The starting design was a 68-residue minibinder whose two helices, joined by a loop, lay against a helical surface of the HTH-type transcriptional regulator AdhR.

Target sequence: MTIKEVSERFDLSADTLRYYERIGLIPRVPRNKSGVRDYDEESCQWVQLIKCMRKAGVQIEALIEYVALYRQGDDTVDARRDILAEQRNRLIERMEDMQAALERLNGKIERYDQGLMRSSSGQ

Starting binder: SEEEELERLLREFEAFFNSEFDELEKEAKKNGLKGLLPFLEAMRRDFQEVMRELYEEIRERFRRRRSH

The two are predicted to dock like this:
């Protein structure tokens, strides 16, 4: 696949895809006879991995650092796990914030159903 | 309780993460991706250890409270 096709398929800019390759987040993408990037199945699966991790709420900067440590070898296991623990804690905080917001919204819906929802401000 | 709700959220997140990695590993194995599959296995192992350590800390805190 061309970089344009990958960009459209995964909804990532071509500049972002080139950046991911440059910093080593994805392995070097093969080139065809004309010297143009030709994303093979492995390259596309690395892009899919990045999209899955971002969907899970993992910050891209954390993923960059994690992959860099992984490529350094097995003596980085503790550092890699610290990164994941920090991302886990960040996600827990966001989940708690979302629950609090949902509880506030549900309170407003109850007042509206009772015909009492006339407040101009929500807390 | 607040601790029971936190544990429930963590279990849901863990299930989500495992489901995403099950699909990624299945596709990588199907396509014979020798570079990606070891990375996925290492990252899953790291995640599992991070979650195991958290659960152990929560259980230890709960045990201490009961011993009072």
């Amino acid at each position: 696949m061309t970089i344009k096709e990958v960009s459209e398929r995964f909804d990532l800019s071509a500049d972002t895809l080139r950046y991911y390759e440059r910093i080593g987040l994805i392995p070097r993408v093969p080139r065809n006879k004309s010297g143009v990037r030709d994303y093979d199945e492995e390259s596309c699966q690395w892009v899919q991995l990045i999209k899955c991790m971002r969907k899970a709420g993992v910050q891209i900067e954390a993923l960059i650092e994690y992959v860099a440590l992984y490529r350094q070898g097995d003596d980085t296991v503790d550092a890699r796990r610290d990164i994941l623990a920090e991302q886990r804690n960040r996600l827990i905080e966001r989940m708690e914030d979302m629950q609090a917001a949902l509880e506030r919204l549900n309170g407003k819906i109850e007042r509206y159903d009772q015909g009492l929802m006339r407040s101009s401000s929500g807390q | 309780s607040e601790e029971e709700e936190l544990e429930r959220l963590l279990r849901e997140f863990e299930a989500f993460f495992n489901s995403e990695f099950d699909e990624l590993e299945k596709e990588a194995k199907k396509n014979g991706l020798k570079g990606l599959l070891p990375f996925l296995e290492a990252m899953r192992r790291d995640f599992q250890e991070v979650m195991r350590e958290l659960y152990e800390e929560i259980r230890e805190r709960f045990r201490r409270r009961r011993s009072h």

Binder helix 1 ran from target M95 past A56 to Q45, and the loop rested by target E41 and E42. On helix 2, binder F39 sat among target W46, Y66 and Y70, binder D46 paired with target R80 and R81, and binder V50 lay against target L84 and A85. All structures and outcomes described here were computed, not measured in a laboratory. Each step modified the parent sequence, meaning the best design up to that point.

## Step 1: E27Y, N31H, M43I, D46W

The predicted effect of E27Y, N31H, M43I and D46W was strongly negative. The variant could not be placed reliably on the target. Binder D46 had formed salt bridges with target R80 and R81 and a hydrogen bond to target Y66. Bulky, neutral tryptophan could not supply that charge pairing, a plausible but unisolated cause.

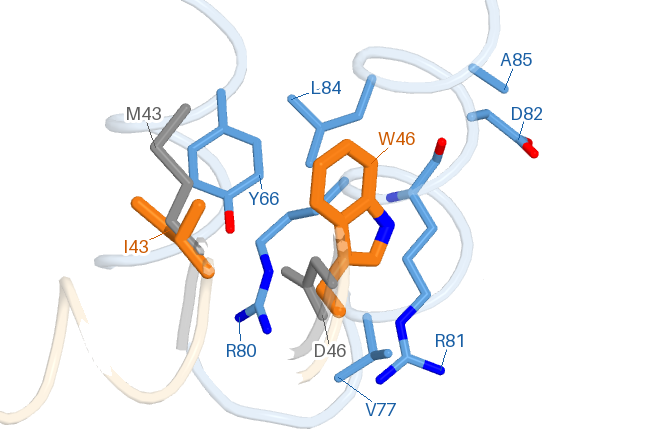
D46W and M43I overlaid on the parent pose near target Y66, R80 and R81, with old side chains gray, new ones orange and target residues blue. Here and below, any dashes link polar atoms that lie close in one sampled model; the text goes by what most predictions agree on, which may be fewer bonds.

## Step 2: F21E, L24G

F21E with L24G gave a much poorer predicted binder. Its position on the target was uncertain. Binder F21 had touched target M53, while binder L24 had covered target Q48, L49 and C52. Introducing a carboxylate and deleting a side chain probably left this largely nonpolar patch without a suitable partner.

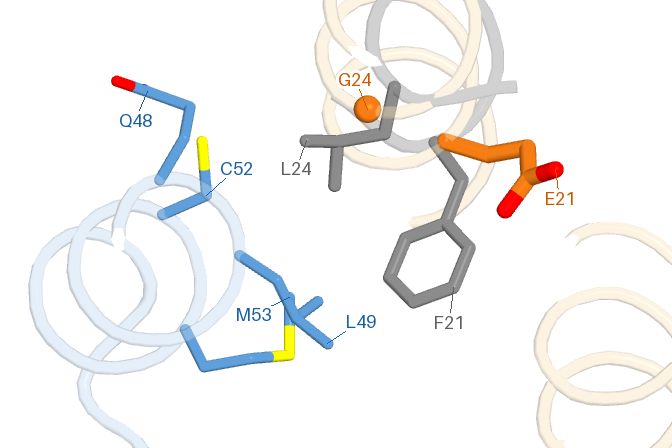
L24G and F21E overlaid on the parent pose beside target Q48, L49, C52 and M53.

## Step 3: E27Y, M43F, R45A

The variant carrying E27Y, M43F and R45A was far inferior by the score. Binder Y27 gained a hydrogen bond to target E41, but binder N31 lost its own, and binder L33 no longer packed there. Binder F43 reached target L84, and binder position 45 stayed peripheral. These mixed changes did not clearly explain so large a decline.

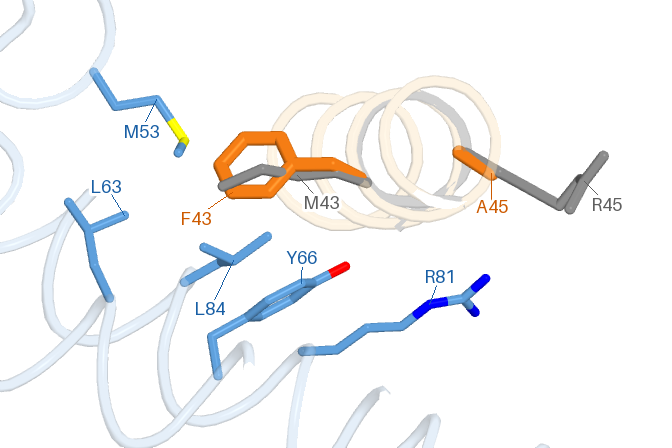
M43F and R45A with target M53, Y66, R81 and L84.

## Step 4: L6I, N31Y, L36Y, F39W

Together, L6I, N31Y, L36Y and F39W were expected to hurt greatly. No dependable model of the complex emerged. Binder L36 and F39 had both rested against target W46, so enlarging both may have overcrowded that region, although the other substitutions could have contributed.

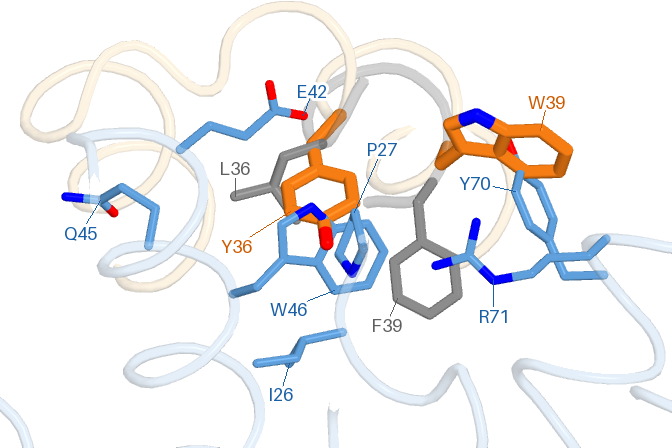
L36Y and F39W superimposed on the parent pose near target Q45, W46 and Y70.

## Step 5: R8K, N31S, L54I

The predicted effect of R8K, N31S and L54I was about neutral, and the starting design remained the parent sequence. Binder S31 preserved the hydrogen bond to target E41, binder I54 still met target R88 and I92, and binder position 8 had no lasting contact. Similar chemistry apparently did similar work.

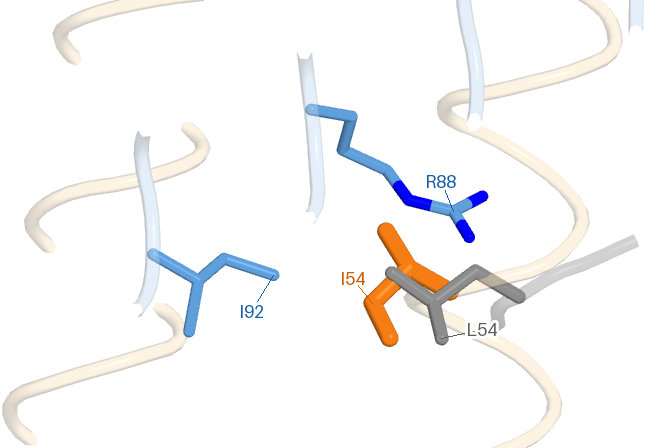
L54I beside target R88 and I92.

## Step 6: E5R, F16W, E27Q, L33F

E5R, F16W, E27Q and L33F produced a better predicted binder, which became the parent sequence. Binder W16 kept target A56 and extended to target C52. Binder Q27 removed a negative charge near target E41, probably easing repulsion, while binder F33 set a broader side chain against target E41, E42 and Q45. Binder R5 only grazed target Q99, and binder N31 lost its hold on target E41. No single substitution could be credited.

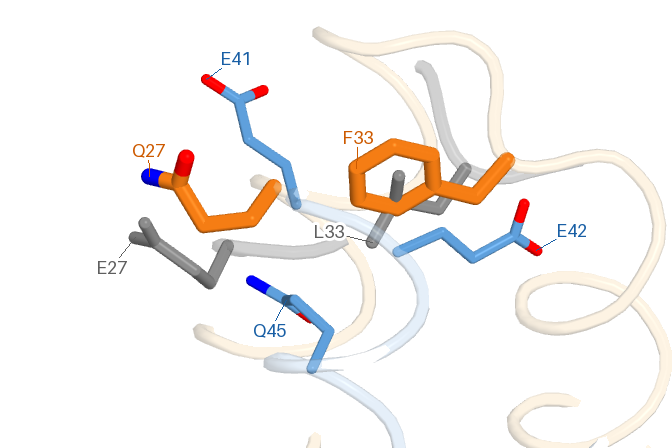
L33F and E27Q with target E41, E42 and Q45.

## Step 7: E2M, L9F, D46F, L54F

Combining E2M, L9F, D46F and L54F had a large negative predicted effect. The binder shifted, and its F46 settled among target M53, V58 and L84, abandoning the aspartate's bonds to target Y66, R80 and R81. Binder F9 lost contact with target M95. New packing by binder M2 and F54 evidently did not compensate.

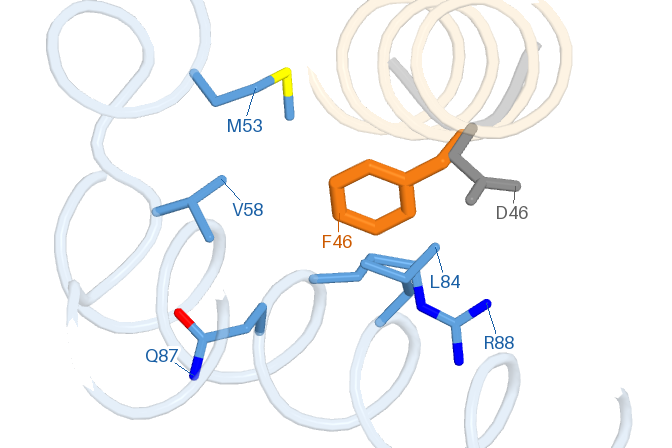
D46F near target M53, V58 and L84, with the parent binder overlaid on the new pose.

## Step 8: F13Y, L36T, R45L, D46E

With F13Y, L36T, R45L and D46E, the design was roughly equal by the score and was not adopted. Binder E46 retained bonds to target Y66 and R80, though not the salt bridge to target R81, suggesting that a longer acid could serve here. Binder Y13 and T36 added hydrogen bonds to the target's A56 backbone and Q45, respectively, while binder L45 made no stable contact.

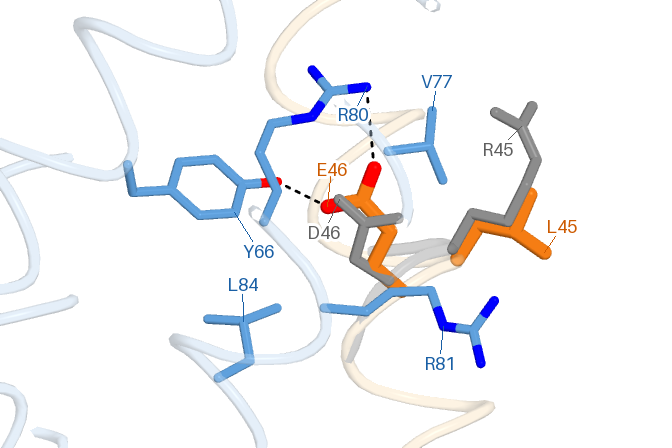
D46E and R45L with target Y66, R80 and R81.

## Step 9: M43F, L54G

M43F and L54G were expected to help, and both were carried forward. Binder F43 kept target M53 and Y66 and added target L84, plausibly filling this hydrophobic site more fully than methionine. Binder G54 gave up most contact with target R88 and I92, and binder F17 and F21 left target M53. M43F had also appeared in step 3, so the accompanying substitutions mattered.

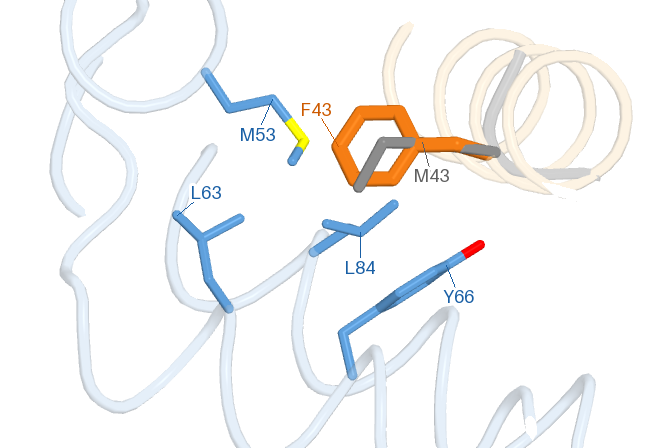
M43F among target M53, L63, Y66 and L84.

## Step 10: E2W, F13T, D46V

A far poorer predicted binder resulted from E2W, F13T and D46V. Binder V46 touched target R81 and L84 but could not replace the aspartate's polar bonds. Binder T13 scarcely reached target L91 and M95, which phenylalanine had covered. Either loss may have outweighed the new packing of binder W2 against target M95, E96 and Q99.

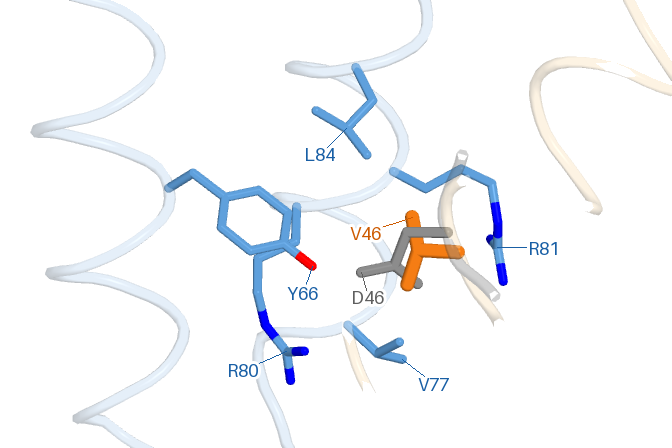
D46V with target Y66, R80, R81 and L84.

## Step 11: L6F, V50T, E53A, R65L

L6F, V50T, E53A and R65L left the design greatly inferior by the score. Salt bridges disappeared between binder E53 and target R88, and between binder R65 and target E96. Binder T50 brought a hydroxyl against nonpolar target L84 and A85, probably a poor match, and stopped packing against target R88. Binder F6 kept the leucine's partners.

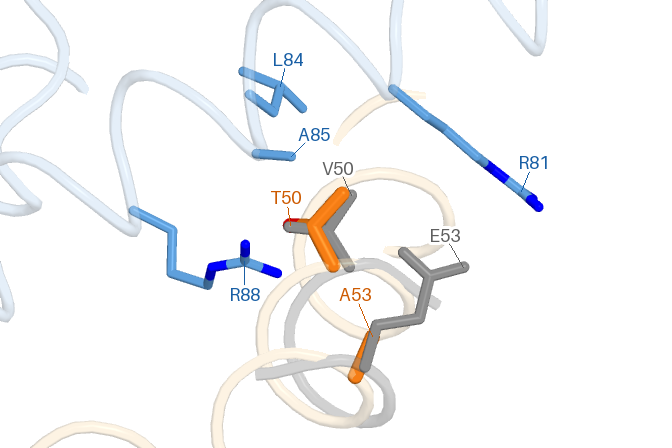
V50T and E53A beside target R81, L84, A85 and R88.

## Step 12: E2K, P38A, E49V

For E2K, P38A and E49V the predicted effect was positive, and all three entered the parent sequence. Binder E2 had lain near the like-charged target E103, whereas lysine formed a salt bridge with it. Binder A38 remained at the edge of target Y70, though replacing proline may have steadied helix 2. Binder V49 still leaned on target R81. The charge reversal offered the clearest explanation but was not tested alone.

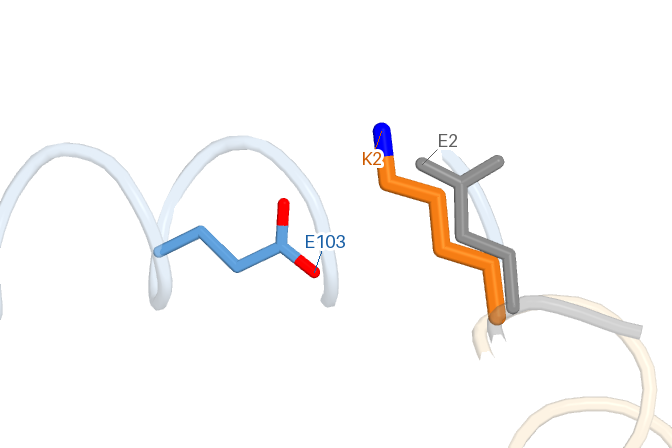
E2K beside target E103.

## Step 13: L9S, L10V, G35K, E57R

L9S, L10V, G35K and E57R yielded a comparable predicted binder and were not kept. Binder positions 9 and 10 lost their packing against target M95, but binder S9 hydrogen-bonded to target Q99. Binder R57 bonded to target N89 while approaching the like-charged target R88, and binder K35 stayed marginal. Gains and losses may have cancelled.

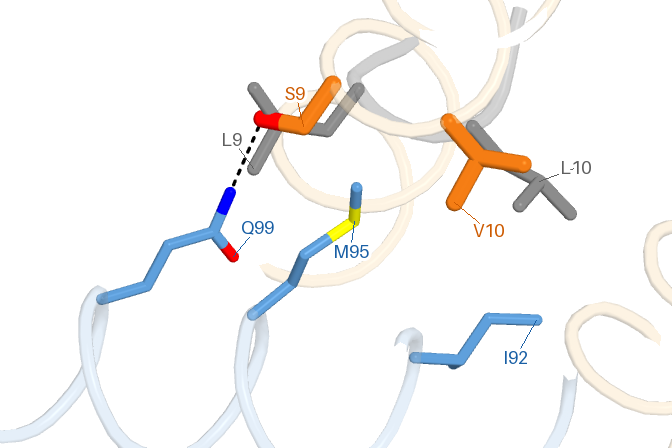
L9S and L10V with target I92, M95 and Q99.

## Step 14: L10I, V49A, R61L

The substitutions L10I, V49A and R61L were expected to hurt. Binder L61 forfeited a salt bridge to target E93, binder I10 lost target M95, and binder A49 still touched target R81. Because step 13 had tolerated losing those same contacts, albeit with gains elsewhere, neither loss was a sufficient explanation.

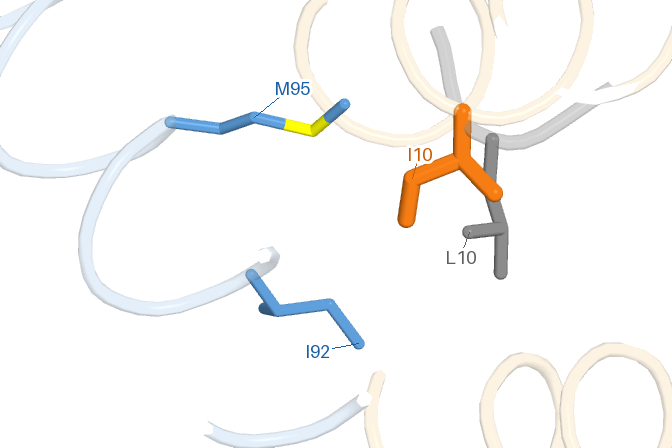
L10I beside target I92 and M95.

## Step 15: L9T, F13Y, N31S

L9T, F13Y and N31S made little predicted difference, so the parent sequence stood. New hydrogen bonds joined binder T9 to target Q99, binder Y13 to the target A56 backbone, and binder S31 to target E41 and Q45. Polar groups give up bonds to water when they pair, which may explain the lack of benefit.

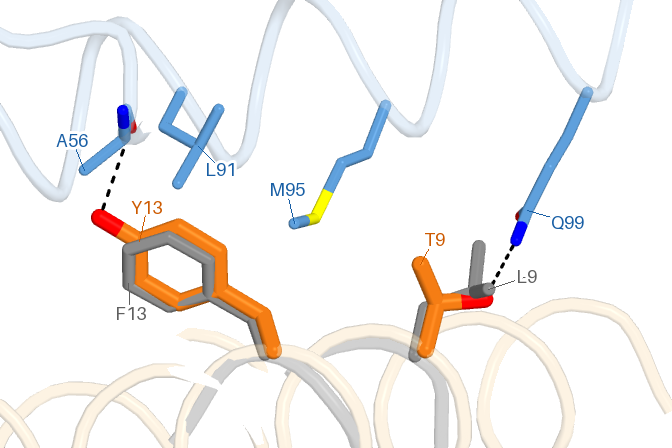
F13Y and L9T with target A56, L91, M95 and Q99.

## Step 16: Q27H, F33R, V50F

Introducing Q27H, F33R and V50F made a much poorer predicted binder. Binder R33 gained a salt bridge to target E42 but no longer covered target E41 and Q45. Binder F50 lost target L84, perhaps because the ring fitted badly in valine's space. A backbone hydrogen bond between binder H27 and target Q45 did not rescue the combination.

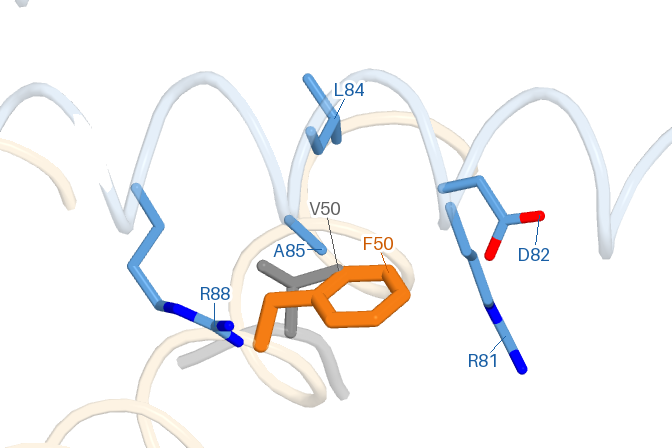
V50F near target R81, L84, A85 and R88.

## Step 17: G35E, E56A

G35E and E56A were expected neither to help nor to hurt appreciably, and were not retained. Binder position 35 only brushed target W46 and Y70 before and after, and binder position 56 had no consistent partner. There was apparently little at the interface for either substitution to alter.

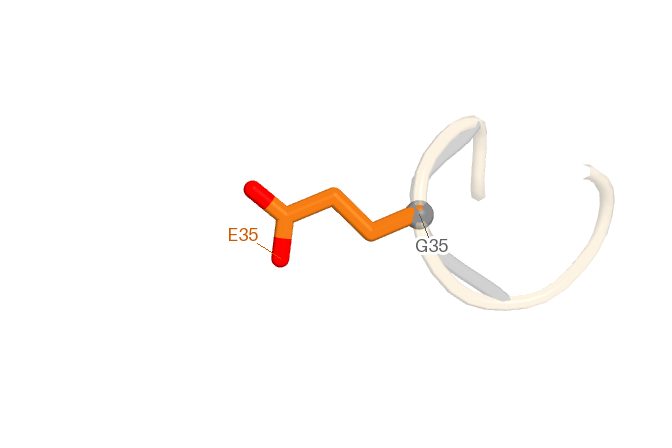
G35E, with no target residue near enough to be drawn.

## Step 18: L6M, G54L, R65F

The L6M, G54L and R65F variant was inferior by the score. Binder M6 kept the same neighbors, and binder L54 restored packing against target R88 and I92. However, binder F65 lost the salt bridge to target E96, binder R61 lost that to target E93, and binder L10 and F13 each shed some packing. These losses probably outweighed the recovered contacts.

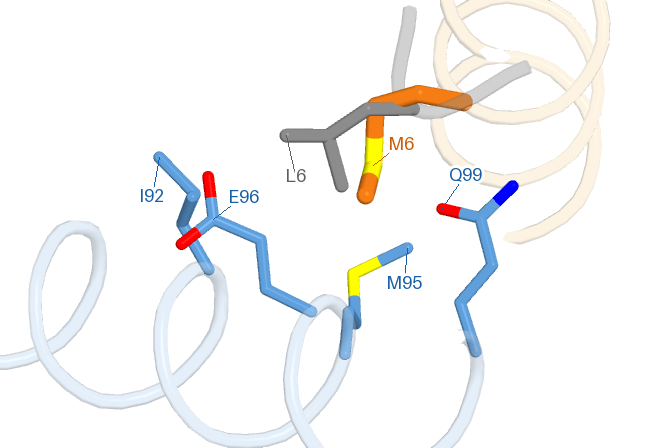
L6M with target I92, M95, E96 and Q99.

## The resulting design

The best design came from step 12 and carried E2K, E5R, F16W, E27Q, L33F, P38A, M43F, E49V and L54G. It was a far better predicted binder than the start, with a confidently modelled interface.

Final binder: SKEERLERLLREFEAWFNSEFDELEKQAKKNGFKGLLAFLEAFRRDFQVVMREGYEEIRERFRRRRSH

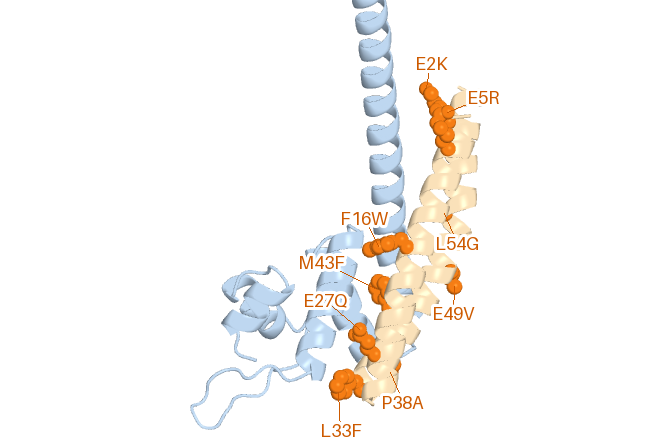
The final complex, with the target pale blue, the binder pale orange and side chains that differ from the start as orange spheres.

The predictions favored a hydrophobic center. Binder aromatics lay at position 13 against target A56, L91 and M95, at 16 against target K55 and A56, at 39 among target W46, Y66 and Y70, and at 43 against target M53, Y66 and L84. Binder F21, L24 and L40 covered target L49, binder F33 covered the target surface around Q45, and compact binder V50 fitted beside target L84 and A85.

They also favored complementary charge: an acid at binder position 46 for target R80 and R81, basic residues at binder positions 2, 5, 61 and 65 for target E103, E93 and E96, and a neutral binder residue 27 near target E41.

Because substitutions always came in groups, the cautions remained inferences. The predictions disfavored variants with a nonpolar residue at binder position 46, small or charged replacements at 13, 21 and 24, larger side chains at 36 and 39 together, a polar or bulky residue at 50, or a hydrophobic replacement for binder R61 or R65. Extra hydrogen bonds at the margins brought no evident predicted gain.